The target was Golgi-associated plant pathogenesis-related protein 1-like, from Gadus.

Target sequence: MADESFQQEFLTTHNIYRQMHQSPPLKMSTDLNKSAQSWADHLLDSGIMQHSGSGVGENLYCMSSSAPINLTGKEAVESWYEEVKDYDYNRPGFKGNTGHFTQVVWKETTEVGVGLATDGKRVFVVAQYRPAGNVNVAAYFERNVLPQV

Starting nanobody binder, numbered sequentially: EVQLVESGGGVVQPGGSLRLSCAASGFTISDYRMYWYRQAAGIERELIAYISNLGITFYVDSVKGRFTISRDNSENTMYLQMNSLRAEDTGLYYCARGDPRGGPFTISAEAMDHWGQGTLVTVSS

Computed backbone of the complex, before any changes:
Amino acid sequence: MADESFQQEFLTTHNIYRQMHQSPPLKMSTDLNKSAQSWADHLLDSGIMQHSGSGVGENLYCMSSSAPINLTGKEAVESWYEEVKDYDYNRPGFKGNTGHFTQVVWKETTEVGVGLATDGKRVFVVAQYRPAGNVNVAAYFERNVLPQV
Amino acid sequence: EVQLVESGGGVVQPGGSLRLSCAASGFTISDYRMYWYRQAAGIERELIAYISNLGITFYVDSVKGRFTISRDNSENTMYLQMNSLRAEDTGLYYCARGDPRGGPFTISAEAMDHWGQGTLVTVSS
Repeated sequence: MADESFQQEFLTTHNIYRQMHQSPPLKMSTDLNKSAQSWADHLLDSGIMQHSGSGVGENLYCMSSSAPINLTGKEAVESWYEEVKDYDYNRPGFKGNTGHFTQVVWKETTEVGVGLATDGKRVFVVAQYRPAGNVNVAAYFERNVLPQV
Repeated sequence: EVQLVESGGGVVQPGGSLRLSCAASGFTISDYRMYWYRQAAGIERELIAYISNLGITFYVDSVKGRFTISRDNSENTMYLQMNSLRAEDTGLYYCARGDPRGGPFTISAEAMDHWGQGTLVTVSS
């Protein structure tokens, strides 16, 4: 379960990166939190990293180890943002190795929800975004994924 | 050809320190997320720490505050500074490179595309 401390850190980390890319801050959405949590519970039960297909934007994260894992709310967001290094602003568009980053900073997205499911050794994090980013049209990427300032 | 070569392991007393190195060749280390794992006898490899391509670090709770991961891009080498060593830190220490391409974001031993040979750390009283 994603507690309030996790949710606050998750949102804050998003909004730090979004500010760097001239995107307005996201707001946490209660209904997206519920749907993201439901999907995170599903992922833990199935053990398969699979998108929900729910029509919202979605970032997934999994960490597993033989030793216990205790994530804070920033680790998944930092991991998704790491893809900024591979994004080519001269060739805007969706790519699998940058799609997490572009959703994090997608300017027109206004709301996010987060779910966290764990058995102590596996951790699944689901973020859901509305309106969905990563609409694969170059003009949309150009206006929604701006360079860092 | 991608290669990872660990060094710096040895025998040390409890409370002591060691610095492990992971020399990389065939790729630029700063382009990838890099990992340290360890394996004690009879146990699966366990994640210890990673450093992202942006320099962001993560540590499992059992080593947090005692271990420091770093890299030197000019030497194409990753390091693990291990302080306040304990008997339970004994094991074979591996560096690993994660798959940098595509798919859902997953951190697990099965998701690593290259491993070093390991360097042995023994903490004995």

All structures and binding effects described here were computed rather than measured.

The first variant combined Asp31Asn in the binder's CDR1 with Leu54Gly in CDR2. Asp31 had formed a salt bridge with target Lys85, and Leu54 had rested against target Tyr81, Glu82 and Val84. The variant showed reduced predicted binding, so the starting sequence remained the working design. No reliable pose emerged, but losing a charge pair and a hydrophobic contact together was a plausible cause.

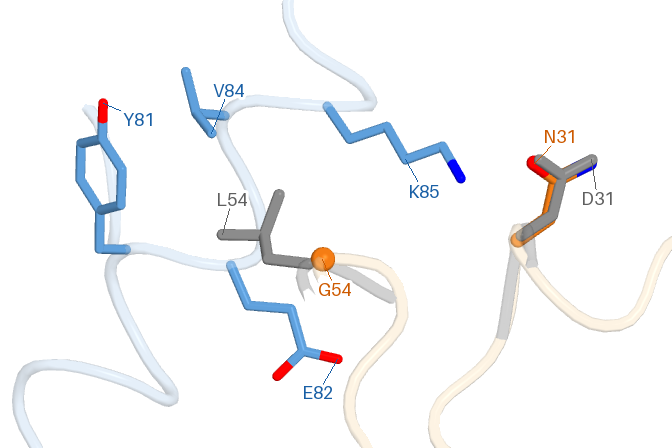
Leu54Gly and Asp31Asn overlaid on the earlier pose, with old side chains gray, new ones orange, and target Tyr81, Glu82, Val84 and Lys85 blue. The close-ups each come from a single predicted structure, whose polar contacts are dashed; some don't hold up in repeat predictions, and the text doesn't count them.

Tyr50Ile and Phe58Val replaced two CDR2 aromatics. Tyr50 had grazed target Tyr61, Met63, Glu75 and Ser79, while Phe58 had packed against Met63 and Glu75. This variant was predicted to bind far worse and was dropped. It could not be placed with confidence; the smaller, branched side chains may have left this surface poorly covered.

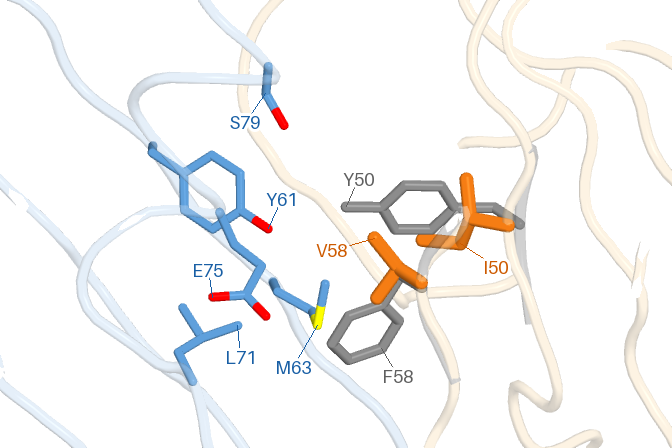
Phe58Val and Tyr50Ile overlaid on the earlier pose, near target Tyr61, Met63 and Glu75.

Ser52His changed a CDR2 residue lying against target Glu82, and Ser108Lys a CDR3 residue that brushed target Ser64. Together they were expected to lower affinity and were not kept. The pose was uncertain, leaving crowding by histidine and the added lysine charge as possible explanations.

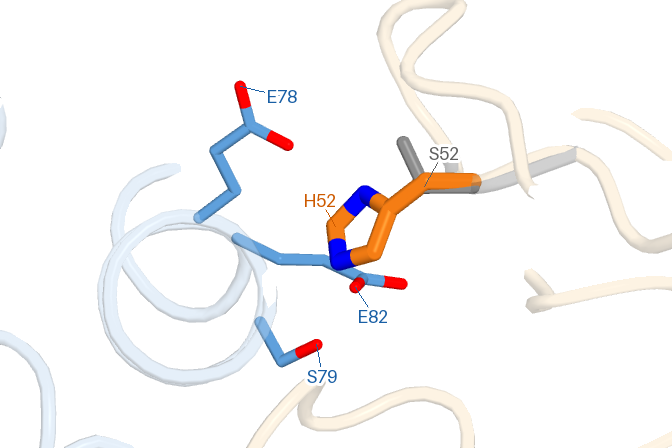
Ser52His overlaid on the earlier pose, beside target Glu78, Ser79 and Glu82.

Thr106Val and Ile107Val altered neighbors in CDR3. Thr106 had touched target Cys62; Ile107 had packed against target Tyr61 and Met63 and made backbone hydrogen bonds with Cys62 and Ser64. The substitutions enhanced predicted affinity and entered the working design. Val107 preserved those contacts, and Val106 met target Met49, although binder Asn53 lost its packing against target Glu82. Valine favors extended backbones, which may have suited pairing with the target strand.

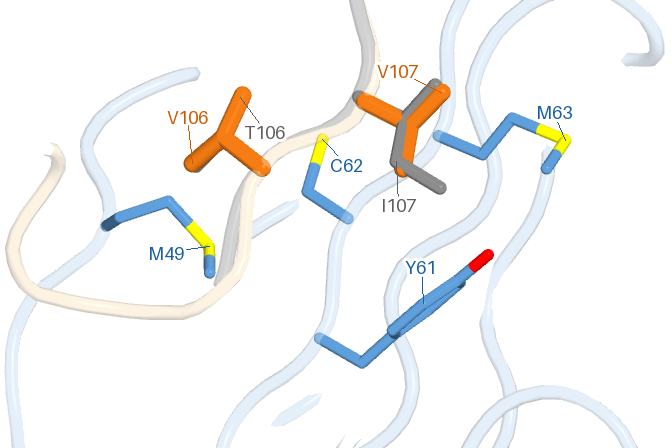
Ile107Val and Thr106Val with target Met49, Tyr61, Cys62 and Met63.

In CDR2, Asn53Ser and Ile56Phe replaced residues resting on target Lys85 and Glu78, respectively. The variant showed improved computed binding and was carried forward. Ser53 hydrogen-bonded to target Glu82 through both backbone and side chain, while Phe56 reached target Tyr17 as well as Glu78. Either change could have supplied the gain.

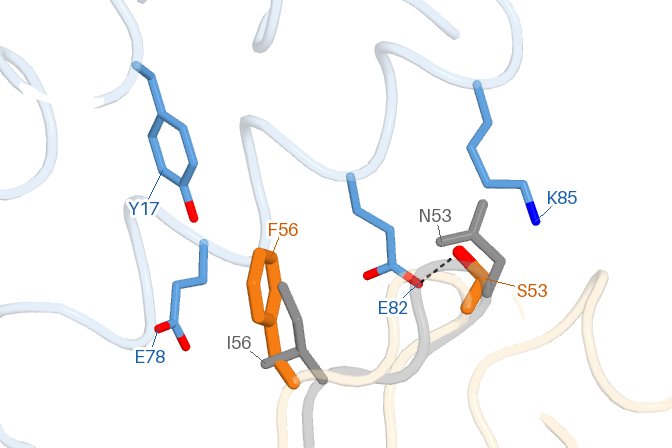
Asn53Ser and Ile56Phe with target Tyr17, Glu78, Glu82 and Lys85.

Gly102Ala added a methyl group at a CDR3 position with no persistent target contact. The variant was predicted to bind better and became the working design. Ala102 made no lasting contact either, but binder Pro104 gained a backbone hydrogen bond to target Ser79. Alanine, being less flexible than glycine, may have steadied the loop.

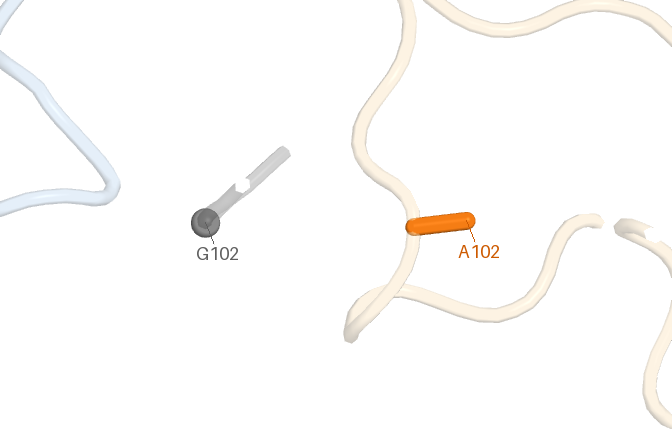
Gly102Ala, with the earlier binder overlaid on the new pose and no target residue close enough to draw.

Leu54Ile was paired with Ser108Met. Leu54 had lain against target Tyr81 and Glu82, and Ser108 had skimmed target Ser64. The pair was expected to leave affinity about the same and was not adopted. Ile54 added target Lys85 to its contacts, while Met108 stayed peripheral, suggesting that both sites tolerated these hydrophobic replacements.

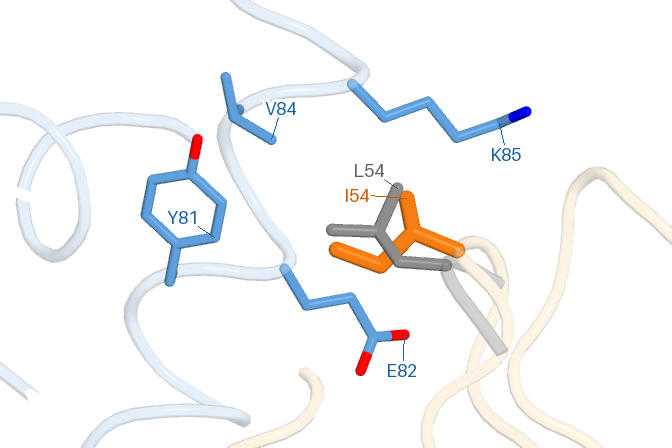
Leu54Ile with target Tyr81, Glu82, Val84 and Lys85.

Leu54Tyr altered the same leucine, while Pro104Tyr replaced a CDR3 proline that had hydrogen-bonded to target Ser79 and touched Glu82. These substitutions sharply reduced predicted affinity and were discarded. Tyr54 bonded to target Gln148, and Tyr104 moved to target Met49, Gln50, His51 and Leu60, but binder Ser53 lost both hydrogen bonds to Glu82. The new contacts apparently could not replace those surrendered on the target helix.

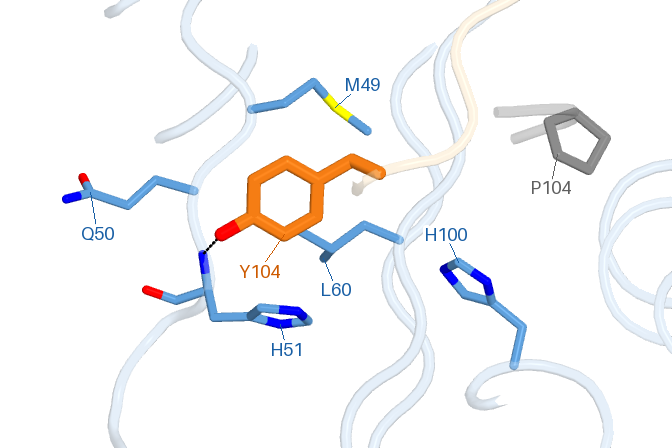
Pro104Tyr near target Met49, Gln50, His51 and Leu60, with the earlier binder overlaid on the new pose.

Phe58Leu came with Val107Met. Phe58 had covered target Met63, Leu71 and Glu75, and Val107 had paired with the target strand from Tyr61 to Ser64. The variant showed greatly reduced modelled binding and was set aside. Leu58 no longer reached Leu71, and Met107 kept only Met63, losing both backbone hydrogen bonds. The longer methionine may have disrupted strand pairing, though its effect was not isolated.

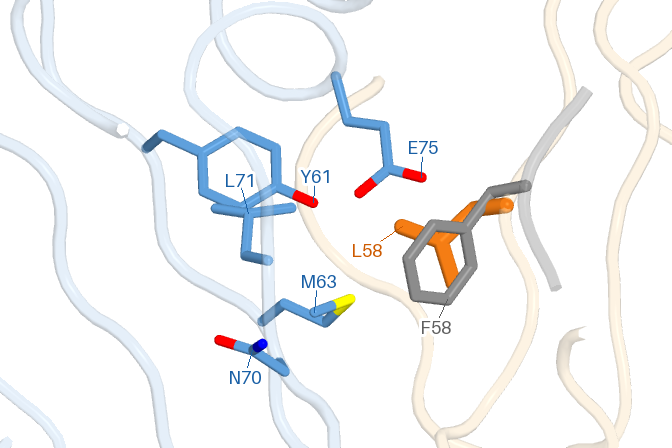
Phe58Leu with target Met63, Leu71 and Glu75.

Ser53Ile replaced the serine that bonded twice to target Glu82 and touched Lys85. The variant was predicted to bind about as well, and serine was retained. Ile53 lay against both residues without either hydrogen bond, so added packing may have offset the lost polar contacts.

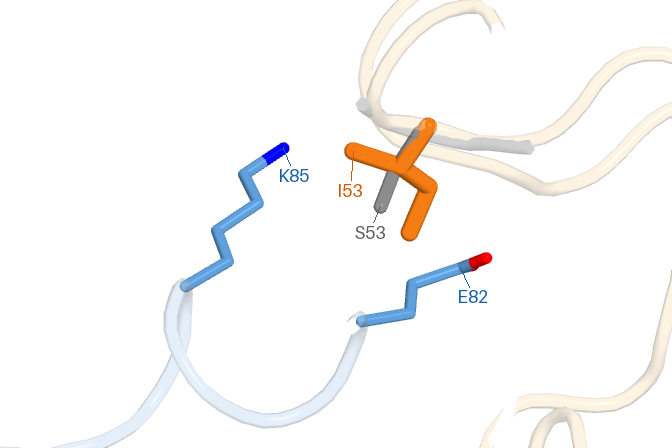
Ser53Ile with target Glu82 and Lys85.

Ser52Gly and Phe56Val shortened two CDR2 residues. Ser52 had contacted target Glu82, and Phe56 target Tyr17, Glu78 and Tyr81. The pair was expected to raise affinity and joined the working design. Gly52 only grazed Glu82, Val56 kept just Glu78, and binder Ser53 traded its side-chain bond to Glu82 for packing. However, binder Asp31 gained a backbone hydrogen bond to target Lys85, and Leu54 reached target Val84. Less bulk perhaps let the loops settle against the helix.

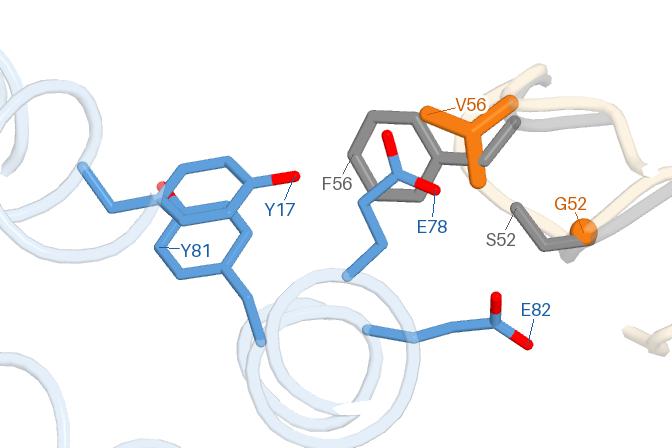
Phe56Val and Ser52Gly with target Tyr17, Glu78, Tyr81 and Glu82.

Phe58Ile and Phe105Leu made two aromatic positions aliphatic. Phe58 had lain over target Met63, Leu71 and Glu75, while Phe105 in CDR3 had sat among target Met49, Tyr61, Trp80 and His100. The substitutions greatly reduced computed affinity and were not kept. Ile58 lost Leu71, and Leu105 lost Met49 and His100 while gaining target Ser79. The smaller side chains probably filled these sites less completely.

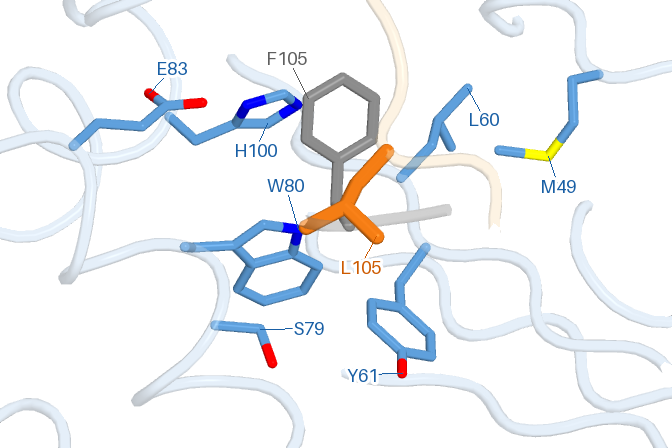
Phe105Leu with target Met49, Tyr61, Trp80 and His100.

Leu54Asp and Val107Leu changed the leucine on target Tyr81, Glu82 and Val84 and the valine paired with the target strand. The variant showed much weaker predicted binding and was dropped. The binder adopted a different pose, with Asp54 at target Ser54 and Gly55, and Leu107 on target Val135. Repulsion between aspartate and Glu82, or leucine's fit at the strand, may have disfavored the original arrangement.

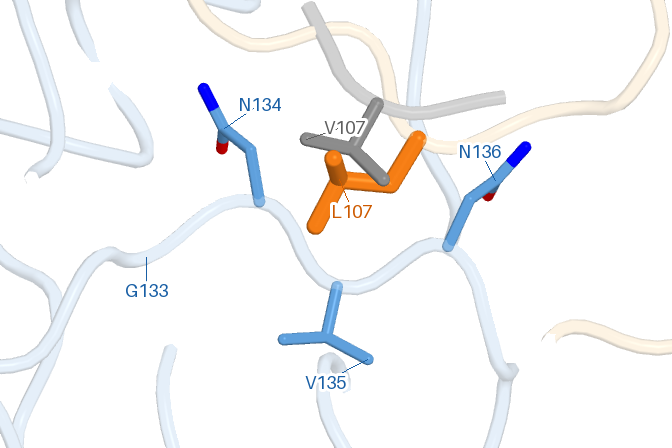
Val107Leu near target Asn134, Val135 and Asn136, with the earlier binder overlaid on the new pose.

Val107Ala alone trimmed the residue that packed against target Tyr61 and Met63 and bonded to Cys62 and Ser64. The variant was predicted to bind far worse, so valine stayed. Ala107 merely brushed Met63 and Ser64, and both backbone hydrogen bonds disappeared. Since isoleucine and valine had supported these bonds, strand pairing seemed to depend on a beta-branched side chain.

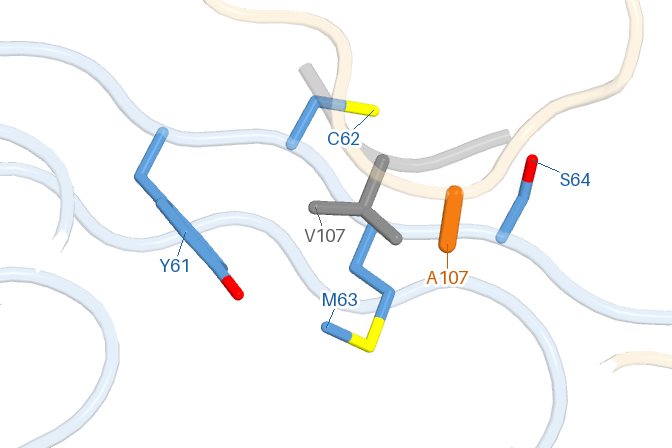
Val107Ala with target Tyr61, Cys62, Met63 and Ser64.

Ser53Glu and Leu54Trp enlarged two residues facing the target helix, where Ser53 had contacted Glu82 and Lys85, and Leu54 had touched Tyr81, Glu82 and Val84. The pair was expected to lower affinity substantially and was discarded. Trp54 retained leucine's partners, but Glu53 lost the backbone bond to Glu82 and approached target Asp86. Charge repulsion was a likely contributor, possibly alongside tryptophan's bulk.

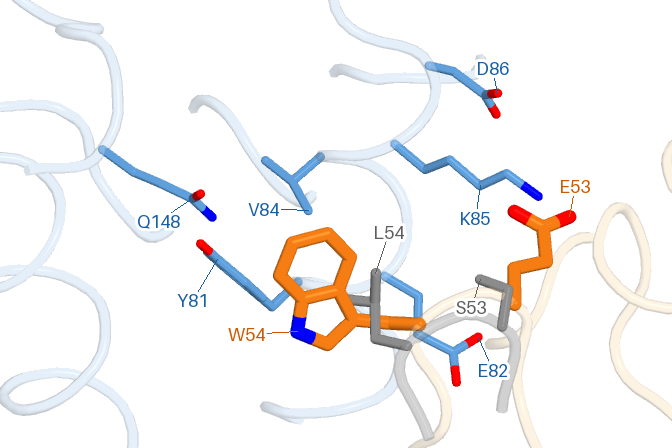
Leu54Trp and Ser53Glu with target Tyr81, Glu82, Lys85 and Asp86.

Gly52Arg and Ser108Arg replaced residues in glancing contact with target Glu82 and Ser64, respectively. The substitutions severely reduced predicted affinity and were not adopted. No dependable pose was obtained. As with Ser52His and Ser108Lys, bulk at binder position 52 could not be separated from positive charge at 108 as the cause.

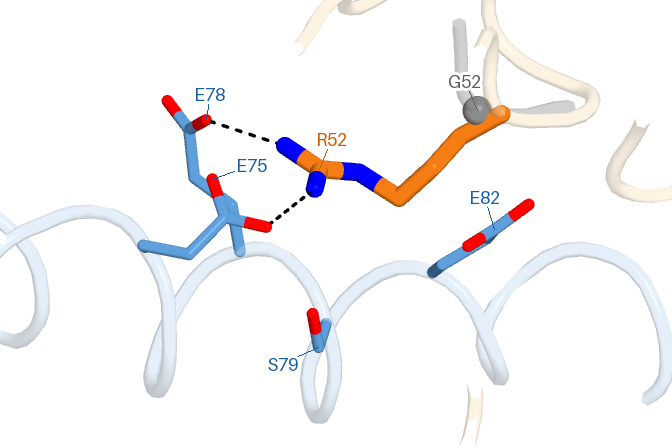
Gly52Arg overlaid on the earlier pose, beside target Glu75, Glu78, Ser79 and Glu82.

Phe105Tyr added a hydroxyl to the ring lying among target Met49, Tyr61, Trp80 and His100. The variant showed essentially unchanged predicted binding, and phenylalanine was retained. Tyr105 kept these contacts and the backbone bond to target Cys62, suggesting that the site accepted either ring.

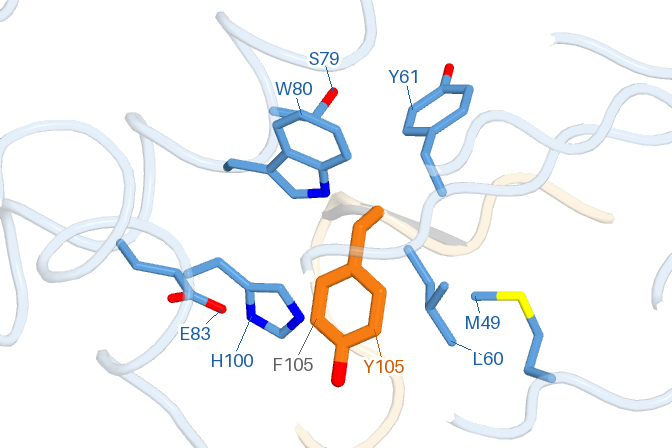
Phe105Tyr with target Met49, Tyr61, Trp80 and His100.

Phe105Ile replaced that same ring, while Arg33Lys changed a CDR1 residue that had hydrogen-bonded to target Ser79 and formed a salt bridge with Glu82. The variant was predicted to bind far worse and was set aside. Lys33 preserved both interactions, whereas Ile105 lost target Met49, and some CDR2 packing on the helix also vanished. Ring loss was a plausible cause, although the shorter lysine could have contributed.

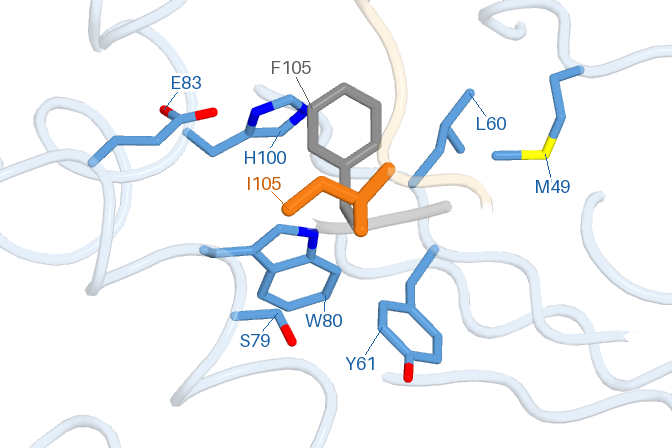
Phe105Ile with target Met49, Tyr61, Trp80 and His100.

The best design overall carried Ser52Gly, Asn53Ser, Ile56Val, Gly102Ala, Thr106Val and Ile107Val. It was predicted to bind far better than the starting nanobody, with a confidently modelled interface.

Final sequence: EVQLVESGGGVVQPGGSLRLSCAASGFTISDYRMYWYRQAAGIERELIAYIGSLGVTFYVDSVKGRFTISRDNSENTMYLQMNSLRAEDTGLYYCARGDPRAGPFVVSAEAMDHWGQGTLVTVSS

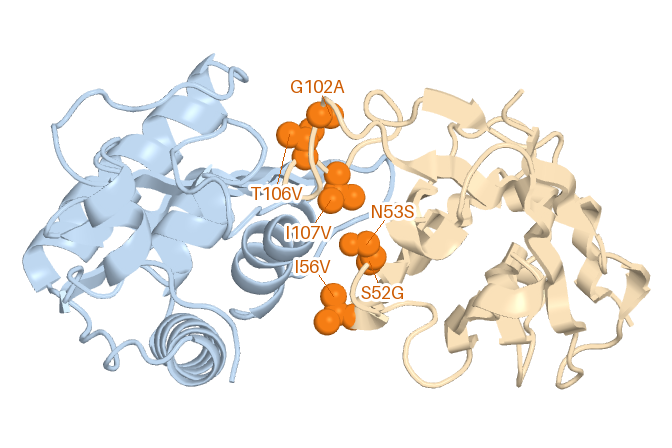
The final complex, with the target pale blue, the binder pale orange, and side chains that differ from the start as orange spheres.

The predictions favored a binder that held both a strand and a helix of this target. At the strand, they favored a beta-branched hydrophobic residue at binder position 107, supporting backbone bonds to target Cys62 and Ser64, with valine at 106 and alanine rather than glycine at 102. Phenylalanine or tyrosine suited position 105, and phenylalanine suited 58. At the helix, the preferred design kept binder Arg33 and Pro104 against target Ser79 and Glu82, an aliphatic residue at 54, and compact residues at 52, 53 and 56, although 53 also tolerated isoleucine.

The clearest change to avoid was shrinking binder position 107 to alanine. Less certainly, because the evidence came from paired substitutions, the predictions also disfavored leucine or methionine at 107, ring loss at 58 or 105, acidic residues at 53 or 54, large aromatics at 54 or 104, and bulk at 52 combined with positive charge at 108.